The surface covered by this binder was a largely helical patch on a sigma-54 factor interaction domain-containing protein from Actinomycetes. It mixed nonpolar side chains with glutamines and charged residues, and took in a short loop.

Target sequence: MPALRYRADELGELARSVLHSLSGGRSLSLSMQVVRVLEGYAWPGNLRELEDVLRYVIARKPVGVVQAPDLPSSCFTGGAPRMSMLEAAQCDVIIQALYEARGNRYQAAELLGIARSSLYRKIDAFGISYIG

Starting minibinder, 94 residues: MDDEDIRRFRRLIRRMFDDDLSDEESYKILKGLLKVYKKLAKRHGYPGADEAIKKLERILADIESADDPGEKRERRNHFFIKVVVSYIAFLRQQ

Computed backbone of the complex, before any changes:
């Protein structure tokens, strides 16, 4: 199978098909924002990694509409772990705030009550590529 | 909402981003986050608050039951994410 990073235009349909198969046909769907995140990810583990990500999602949200915060943070950081356990939690909290702020970094910093410069530094250091 | 308890909650979040945060300080801040979240939830009386508080209390209590420092850190991390998610949900309902 060709690498998923070269098949971005097909990835949405593939992800929905895999999700449907893994969930046993349950009422679980991907938001358009999630599809865009999946399409922008490089998928270094190819199909196996996509399946693992979707299993992760199903375990945490068995029904409903999958939103960006339901994805593992690796989807937003390029897949390489470079964080301490606390930094991973900080990253997840930042992603939650960015989701609520619809990708607006200024609003996310205000939501969390941290300095804008601190948030921007963390986004850069963690390699967060979330765009709402 | 321009609320003193919201400002207090945000200050506690900010402290979780400090560079030299010890395990003991981290745990104290997380307890503070739950305390302030409970105050906000009770004052505004929004649906789902009692269930969210019970879940957060269980997670927080489970942190201390771990003997391994690495496991304690992982449980603290889980709690931090959950209390912030609960806070964001509270803000949405206002």
């Amino acid at each position: 199978m060709p690498a998923l990073r070269y098949r971005a235009d097909e990835l949405g349909e593939l992800a929905r098909s895999v999700l449907h198969s893994l969930s046993g046909g349950r009422s679980l769907s991907l938001s358009m924002q999630v599809v865009r995140v999946l399409e922008g990810y490089a998928w270094p583990g190819n199909l196996r990694e996509l399946e693992d990500v979707l299993r992760y999602v199903i375990a945490r949200k068995p029904v409903g509409v999958v939103q960006a915060p339901d994805l593992p943070s690796s989807c937003f950081t390029g897949g390489a772990p470079r964080m301490s356990m606390l930094e991973a939690a900080q990253c997840d909290v930042i992603i939650q705030a960015l989701y609520e702020a619809r990708g607006n970094r200024y609003q996310a910093a205000e939501l969390l009550g941290i300095a804008r410069s601190s948030l921007y530094r963390k986004i850069d250091a963690f390699g967060i590529s979330y765009i709402g | 909402m321009d609320d003193e308890d919201i400002r207090r909650f945000r200050r506690l979040i900010r402290r979780m981003f400090d560079d030299d945060l010890s395990d003991e300080e981290s745990y104290k801040i997380l307890k503070g986050l739950l305390k302030v979240y409970k105050k906000l939830a009770k004052r505004h009386g929004y649906p789902g608050a009692d269930e969210a508080i019970k879940k957060l209390e269980r997670i927080l209590a489970d942190i201390e039951s771990a003997d391994d420092p690495g496991e304690k850190r992982e449980r603290r991390n889980h709690f931090f994410i959950k209390v912030v998610v609960s806070y964001i949900a509270f803000l949405r309902q206002q």

All structures and binding outcomes described here were computed, not measured.

The binder's first helix lay against target residues 110 to 114 and reached Gln90, Ile94 and Lys122, while its fourth helix followed the target from Met85 to Glu100. Each design was made from, and compared with, the best so far, called the parent. All mutations were in the binder.

Design 1 was F17Q+F80W+Y87I+R92F. Phe17 had rested on the target's Gln90, Ile94, Ile114 and Lys122, and Phe80 on Val93; Tyr87 had grazed Leu111, and Arg92 had formed a salt bridge with Glu100. The design ranked far lower, with no reliable placement on the target. Losing both an aromatic contact and a charge pair may have been responsible.

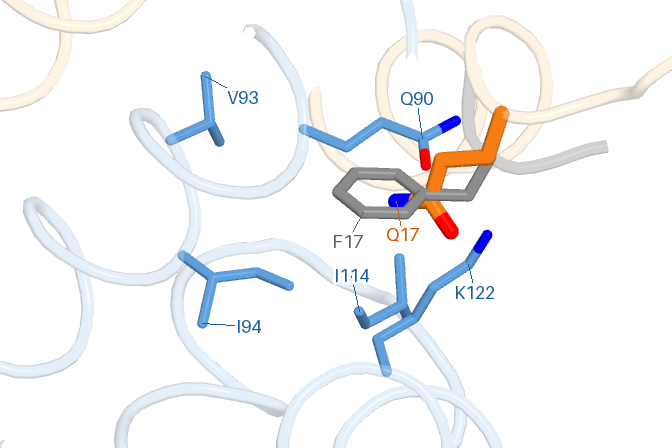
F17Q overlaid on the parent's pose, with the old side chain gray, the new one orange, and target residues including Gln90, Ile94 and Ile114 blue. Here and below, any dashes link polar atoms that lie close in one sampled model; the text goes by what most predictions agree on, which may be fewer bonds.

In design 2, I13F+R73E+E74D+R92S, Ile13 had touched target Leu112, Arg73 and marginally Glu74 had met Met85, and Arg92 had paired with Glu100. The modelled interaction got much weaker and its geometry uncertain. Removing two arginines perhaps suited the acidic target helix poorly.

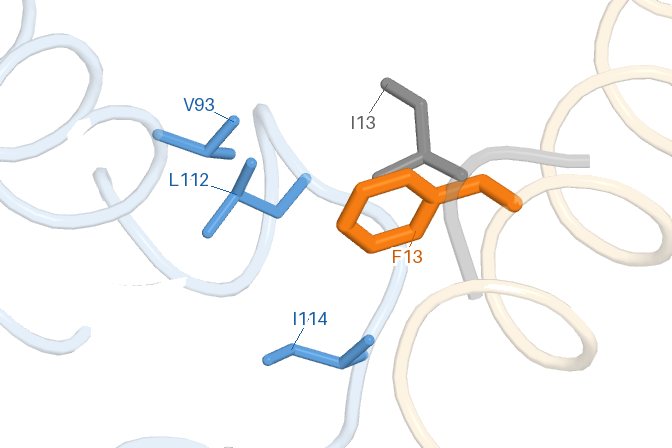
I13F beside target Val93, Leu112 and Ile114.

Design 3 combined M16P+F80W+I81L+L91F. The backbone of Met16 had hydrogen-bonded to target Gln90, while Phe80 met Val93, Ile81 met Asp92 and Leu91 brushed Leu111. Predicted binding was far weaker, without a dependable pose. Proline, which lacks a backbone amide hydrogen, may have distorted the first helix.

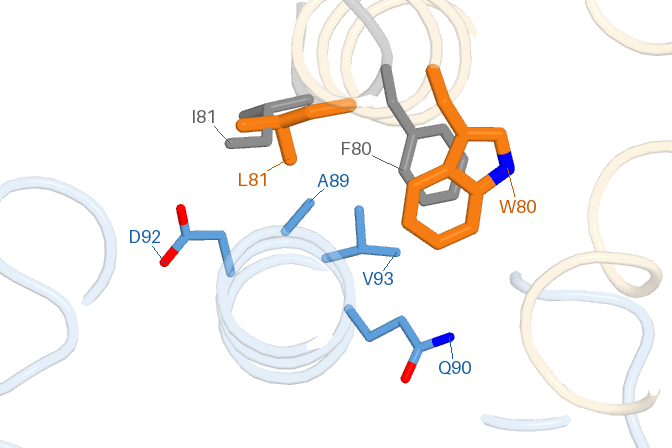
I81L and F80W with target Ala89, Asp92 and Val93.

Design 4, M16L+F17Q+R73D+N77S, changed two residues at target Gln90 and two at Met85, where Asn77 had hydrogen-bonded to the backbone and also touched Ala89. It ranked far below the parent and could not be placed confidently. Glutamine was plausibly too polar to replace the phenyl ring.

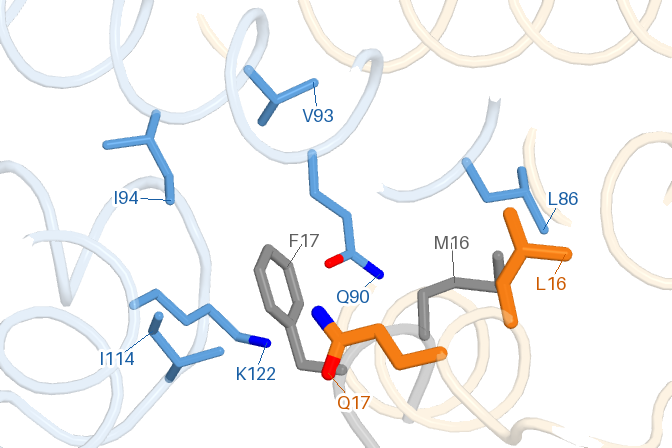
F17Q and M16L near target Leu86, Gln90 and Ile94.

Design 5 introduced R10Q+F17M+N77A+I81L. Arg10 had hydrogen-bonded to the target backbone at Glu110 and Leu111, as Asn77 had at Met85; Phe17 had lain against Ile94 and Ile114, and Ile81 against Asp92. The modelled interaction got stronger, and this became the parent.

Gln10 and Ala77 gave up those hydrogen bonds but still touched target Gly113 and Met85, respectively. Met17 lay against target Gln90, Ile94 and Lys122, its backbone bonding to Gln90 and Lys122. Leu81 added target Val93, and binder Asp18 gained a hydrogen bond to Ser118. Flexible methionine and a differently branched leucine may have fitted the nonpolar surface better, though no mutation was tested alone.

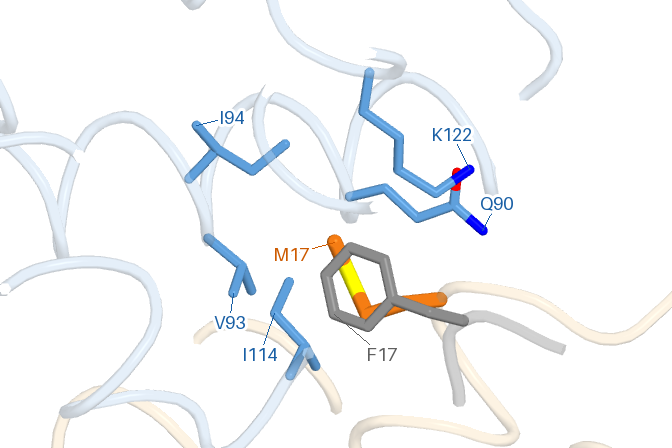
F17M among target Gln90, Ile94 and Lys122.

Design 6 was R14H+A77I+L91D. Arg14 had bonded to the backbone of target Gly113 and leaned on Ile114, with Ala77 against Met85 and Leu91 just reaching Leu111. It was predicted to bind much more weakly, in no clear orientation. Histidine may have been too short for the loop, or isoleucine too bulky beside Met85.

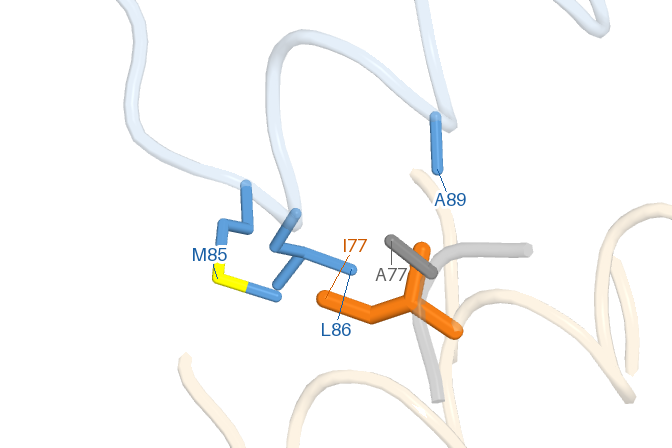
A77I next to target Met85, Leu86 and Ala89.

M17Q+E74D+V84P+R92F made up design 7. Met17 had contacted target Gln90, Ile94 and Lys122, and the other three had met Met85, Val93 and Glu100, respectively. The ranking fell steeply, and no trustworthy pose emerged. Proline within the fourth helix was one likely cause.

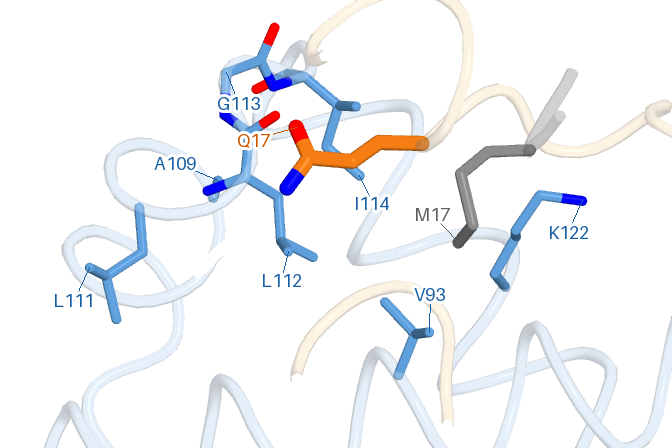
M17Q superimposed on the parent's pose, near target Val93, Ile114 and Lys122.

In design 8, I13T+K72A+F80L, Ile13 had touched target Leu112 and Phe80 had covered Ala89 and Val93, whereas Lys72 had no lasting partner. The modelled interaction became far weaker. Thr13 and Leu80 kept those neighbours, but binder Met17 shifted toward target Val93, losing its Gln90 hydrogen bond and its packing against Ile94 and Lys122. Smaller side chains may have reseated the binder, and new polar contacts from its Asp18 and Asp19 apparently did not compensate.

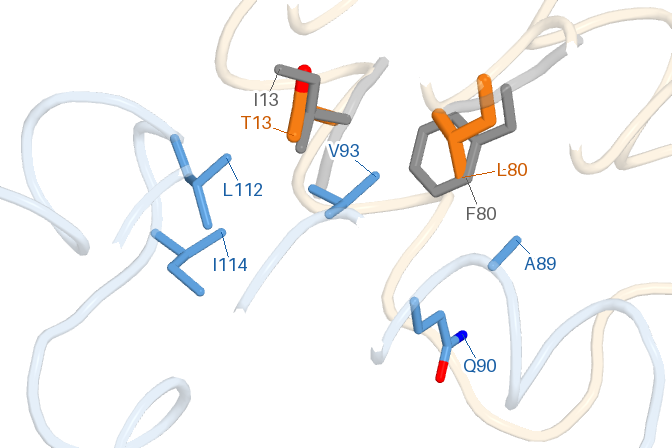
F80L and I13T with target Ala89, Val93 and Leu112.

Design 9, I13F+D18Y+Y87D, altered Ile13 at target Leu112, Asp18 at Ser118 and Tyr87 at the edge of Leu111. It ranked much lower, with its position unresolved. Two new aromatic rings may have crowded the target's loop region.

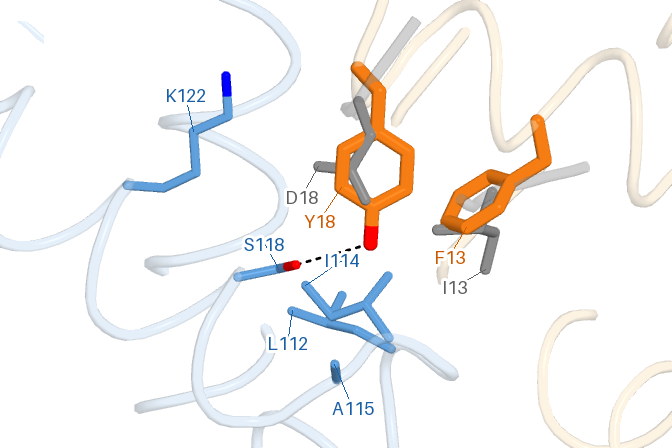
D18Y and I13F near target Leu112, Ile114 and Ser118.

Design 10 carried I13L+R73Y+L91Y+R92E. Ile13 had met target Leu112, Arg73 and Leu91 had skimmed Met85 and Leu111, and Arg92 had paired with Glu100. Predicted binding weakened greatly, leaving no credible pose. The new glutamate would be expected to repel Glu100.

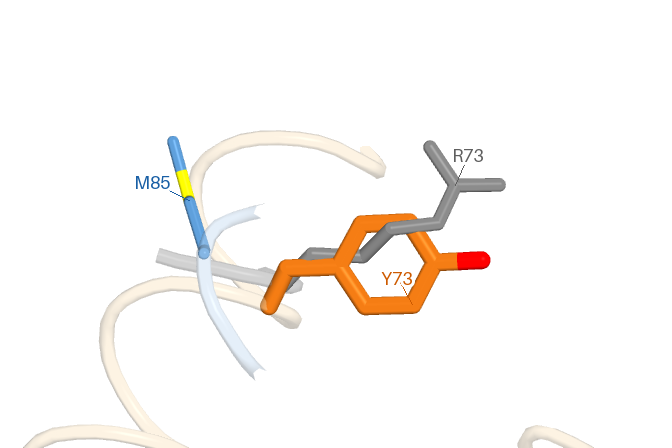
R73Y beside target Met85.

In design 11, Q10F+R14Y+E74Y+F80M, Gln10 and Arg14 had engaged the target loop at Gly113, Glu74 had touched Met85, and Phe80 had covered Ala89 and Val93. This ranked far lower and gave no reliable complex. Rigid rings were perhaps poor substitutes for flexible polar side chains along the loop backbone.

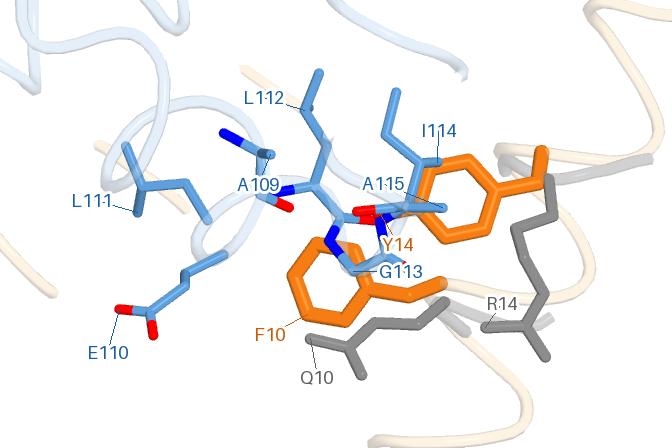
Q10F and R14Y laid onto the parent's pose, by target Leu112, Gly113 and Ile114.

Design 12 was I13T+E74R+I88L+Q93A. The first three positions had touched target Leu112, Met85 and Glu100, respectively, while binder Gln93 had no regular partner. The ranking was essentially unchanged, and the parent was kept. Thr13 only grazed Leu112, Arg74 stayed on Met85, and Leu88 met target Gln96. Since I13T was tolerated here, F80L or K72A became the likelier cause of the drop in design 8.

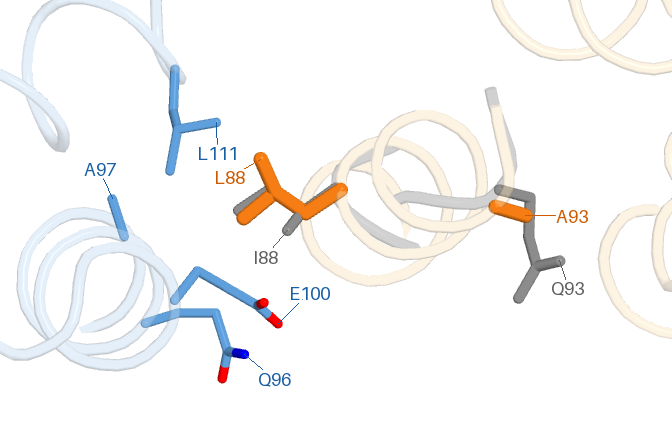
I88L and Q93A with target Gln96, Glu100 and Leu111.

Design 13 brought R14K+I29T+G70E+L81K. Arg14 had bonded to target Gly113 and Leu81 had touched Asp92 and Val93; binder Ile29 and Gly70 made no persistent contact. Predicted binding stayed about level, so the parent remained. Lys14 kept target Ile114 but lost the hydrogen bond, while Lys81 lost Val93 and formed a salt bridge with Asp92. Gains and losses may have cancelled.

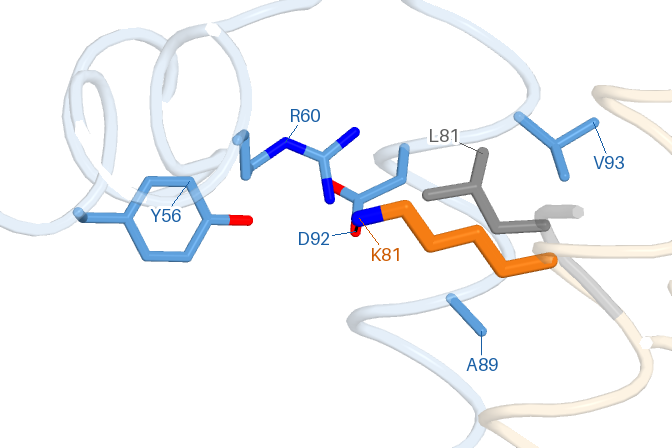
L81K near target Ala89, Asp92 and Val93.

In design 14, D18E+F79M+I88L, Asp18 had bonded to target Ser118 and Ile88 had rested on Glu100, while Phe79 had no stable target partner. The design was predicted to bind more tightly and became the parent.

Glu18 merely brushed target Leu86 and Gln90, Met79 remained without a partner, and Leu88 spanned Gln96 and Glu100. Binder Asp19 gained a salt bridge with target Lys122, Leu21 reached target Leu86, and Met17 traded packing against Lys122 for Val93. Because I88L had accompanied no gain in design 12, this rearrangement around the binder's loop may have contributed, but the credit could not be divided.

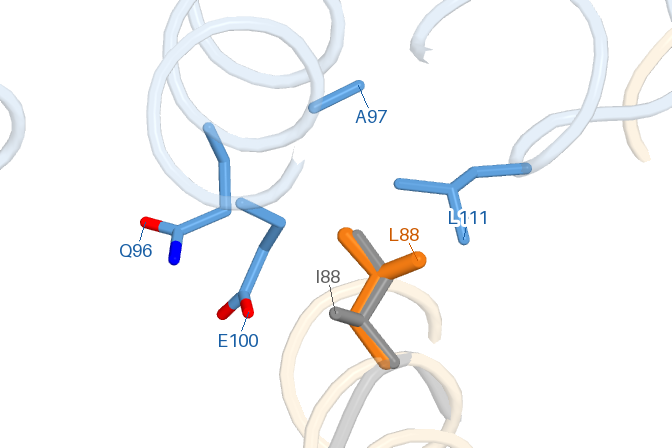
I88L facing target Gln96, Ala97 and Glu100.

Design 15, I13Q+M17L+R92I, changed Ile13 at target Leu112, Met17 at Gln90, Val93 and Lys122, and Arg92 at Glu100. It ranked far lower. Gln13 gained a bond to the Leu112 backbone, but Leu17 lost Val93 and the Gln90 hydrogen bond. Ile92 touched Glu100 without pairing charges, and binder Leu88 lost contact with that glutamate. These losses probably outweighed the new bond.

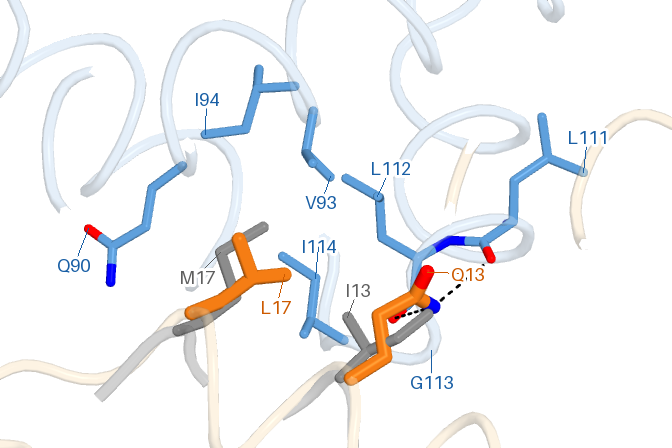
M17L and I13Q with target Gln90, Val93 and Leu112.

Design 16 was Q10N+R14K+M17P+V85T. Gln10 and Arg14 had lined target residues 112 to 114, Met17 had bonded to Gln90 and Lys122, and Val85 had touched Gln96. The modelled interaction weakened sharply, with no well-defined pose. As R14K had been tolerated earlier, suspicion fell more on proline, which could have disturbed the bonding backbone at binder position 17.

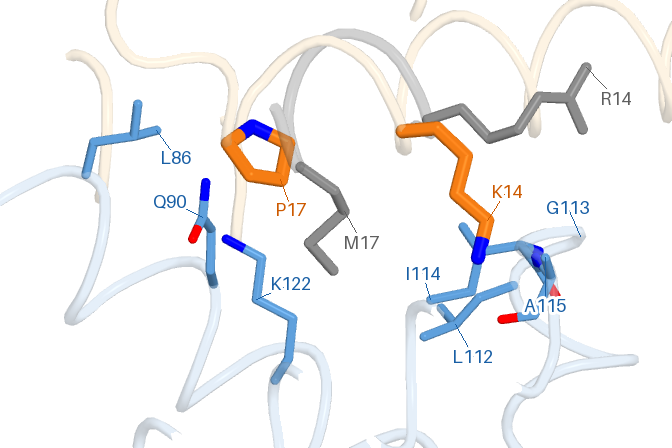
M17P and R14K overlaid on the parent's pose, near target Gln90, Gly113 and Lys122.

In design 17, R14S+M17Q+L21H+L81Q, Arg14 had held target Gly113 and Ile114, Leu21 had touched Leu86, and Met17 and Leu81 had shared Val93. Much weaker binding was predicted. Gln17 kept the backbone hydrogen bonds but lost Val93, and the other new side chains made only glancing contact. This suggested that those bonds were insufficient without nonpolar packing around them.

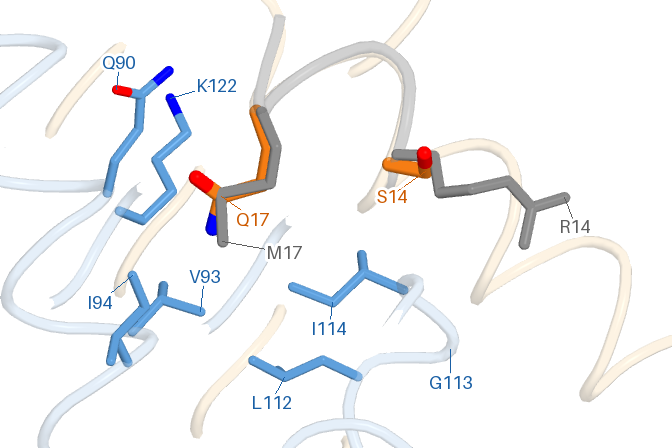
M17Q and R14S beside target Gln90, Val93 and Ile114.

Design 18 combined M17L+L21M+F80V+L88E. Met17 and Phe80 had both contacted target Gln90 and Val93, Leu21 had met Leu86, and Leu88 had spanned Gln96 and Glu100. It ranked far beneath the parent, with no convincing placement. Valine may have left a gap, and glutamate probably brought a like charge close to Glu100.

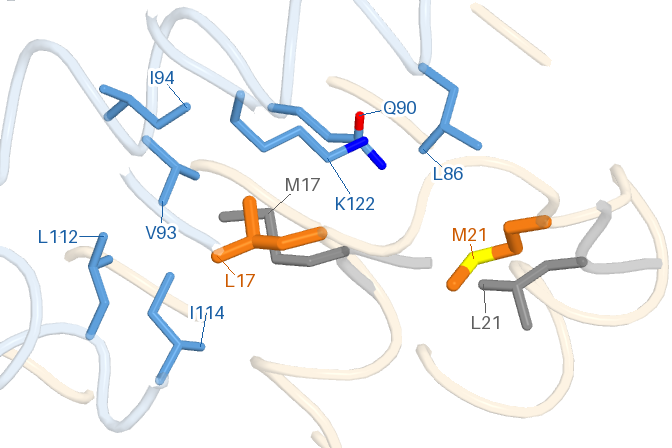
M17L and L21M near target Leu86, Gln90 and Val93.

Design 19 was D19S+A77V+L88F. Asp19 had paired with target Lys122, Ala77 had touched Met85, and Leu88 had lain across Gln96 and Glu100. The modelled interaction got weaker. Val77 added target Ala89 and Phe88 added Ala97 and Leu111, but Ser19 lost the salt bridge, and binder Phe80 lost Ala89 and Gln90. The extra bulk may have displaced more useful packing.

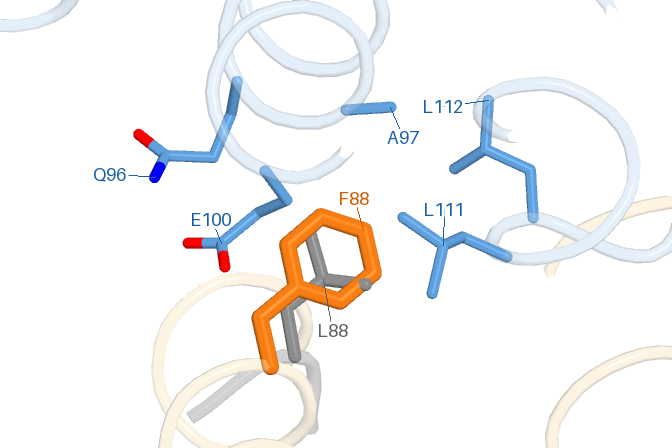
L88F among target Gln96, Ala97, Glu100 and Leu111.

The best overall was design 14, which carried R10Q+F17M+D18E+N77A+F79M+I81L+I88L. It ranked far higher than the starting binder, and its interface was predicted with confidence.

Final sequence: MDDEDIRRFQRLIRRMMEDDLSDEESYKILKGLLKVYKKLAKRHGYPGADEAIKKLERILADIESADDPGEKRERRAHMFLKVVVSYLAFLRQQ

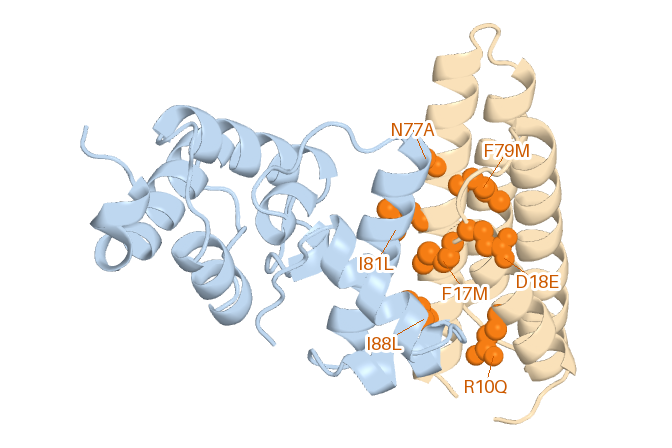
The final complex, with the target pale blue, the binder pale orange and side chains that differ from the start as orange spheres.

For this target, the predictions favored a nonpolar centre around its Val93, supplied by binder Met17, Phe80, Leu81 and Val84, with the backbone at positions 16 and 17 bonding to target Gln90 and, from 17, to Lys122. Along target residues 112 to 114, they favored polar Gln10, aliphatic Ile13 and a long basic side chain at 14. Modest nonpolar residues completed the packing: Ala77 on target Met85, Leu21 on Leu86, and Val85 and Leu88 on Gln96. Complementary charges flanked the centre, with binder Asp19 facing target Lys122 and binder Arg92 facing target Glu100.

The predictions disfavored proline in the contacting helices, aromatic rings at binder positions 10, 13 and 14, glutamine or leucine at 17, and every tested replacement of Phe80 or Arg92. Because mutations always came in groups, each of these preferences remained an inference.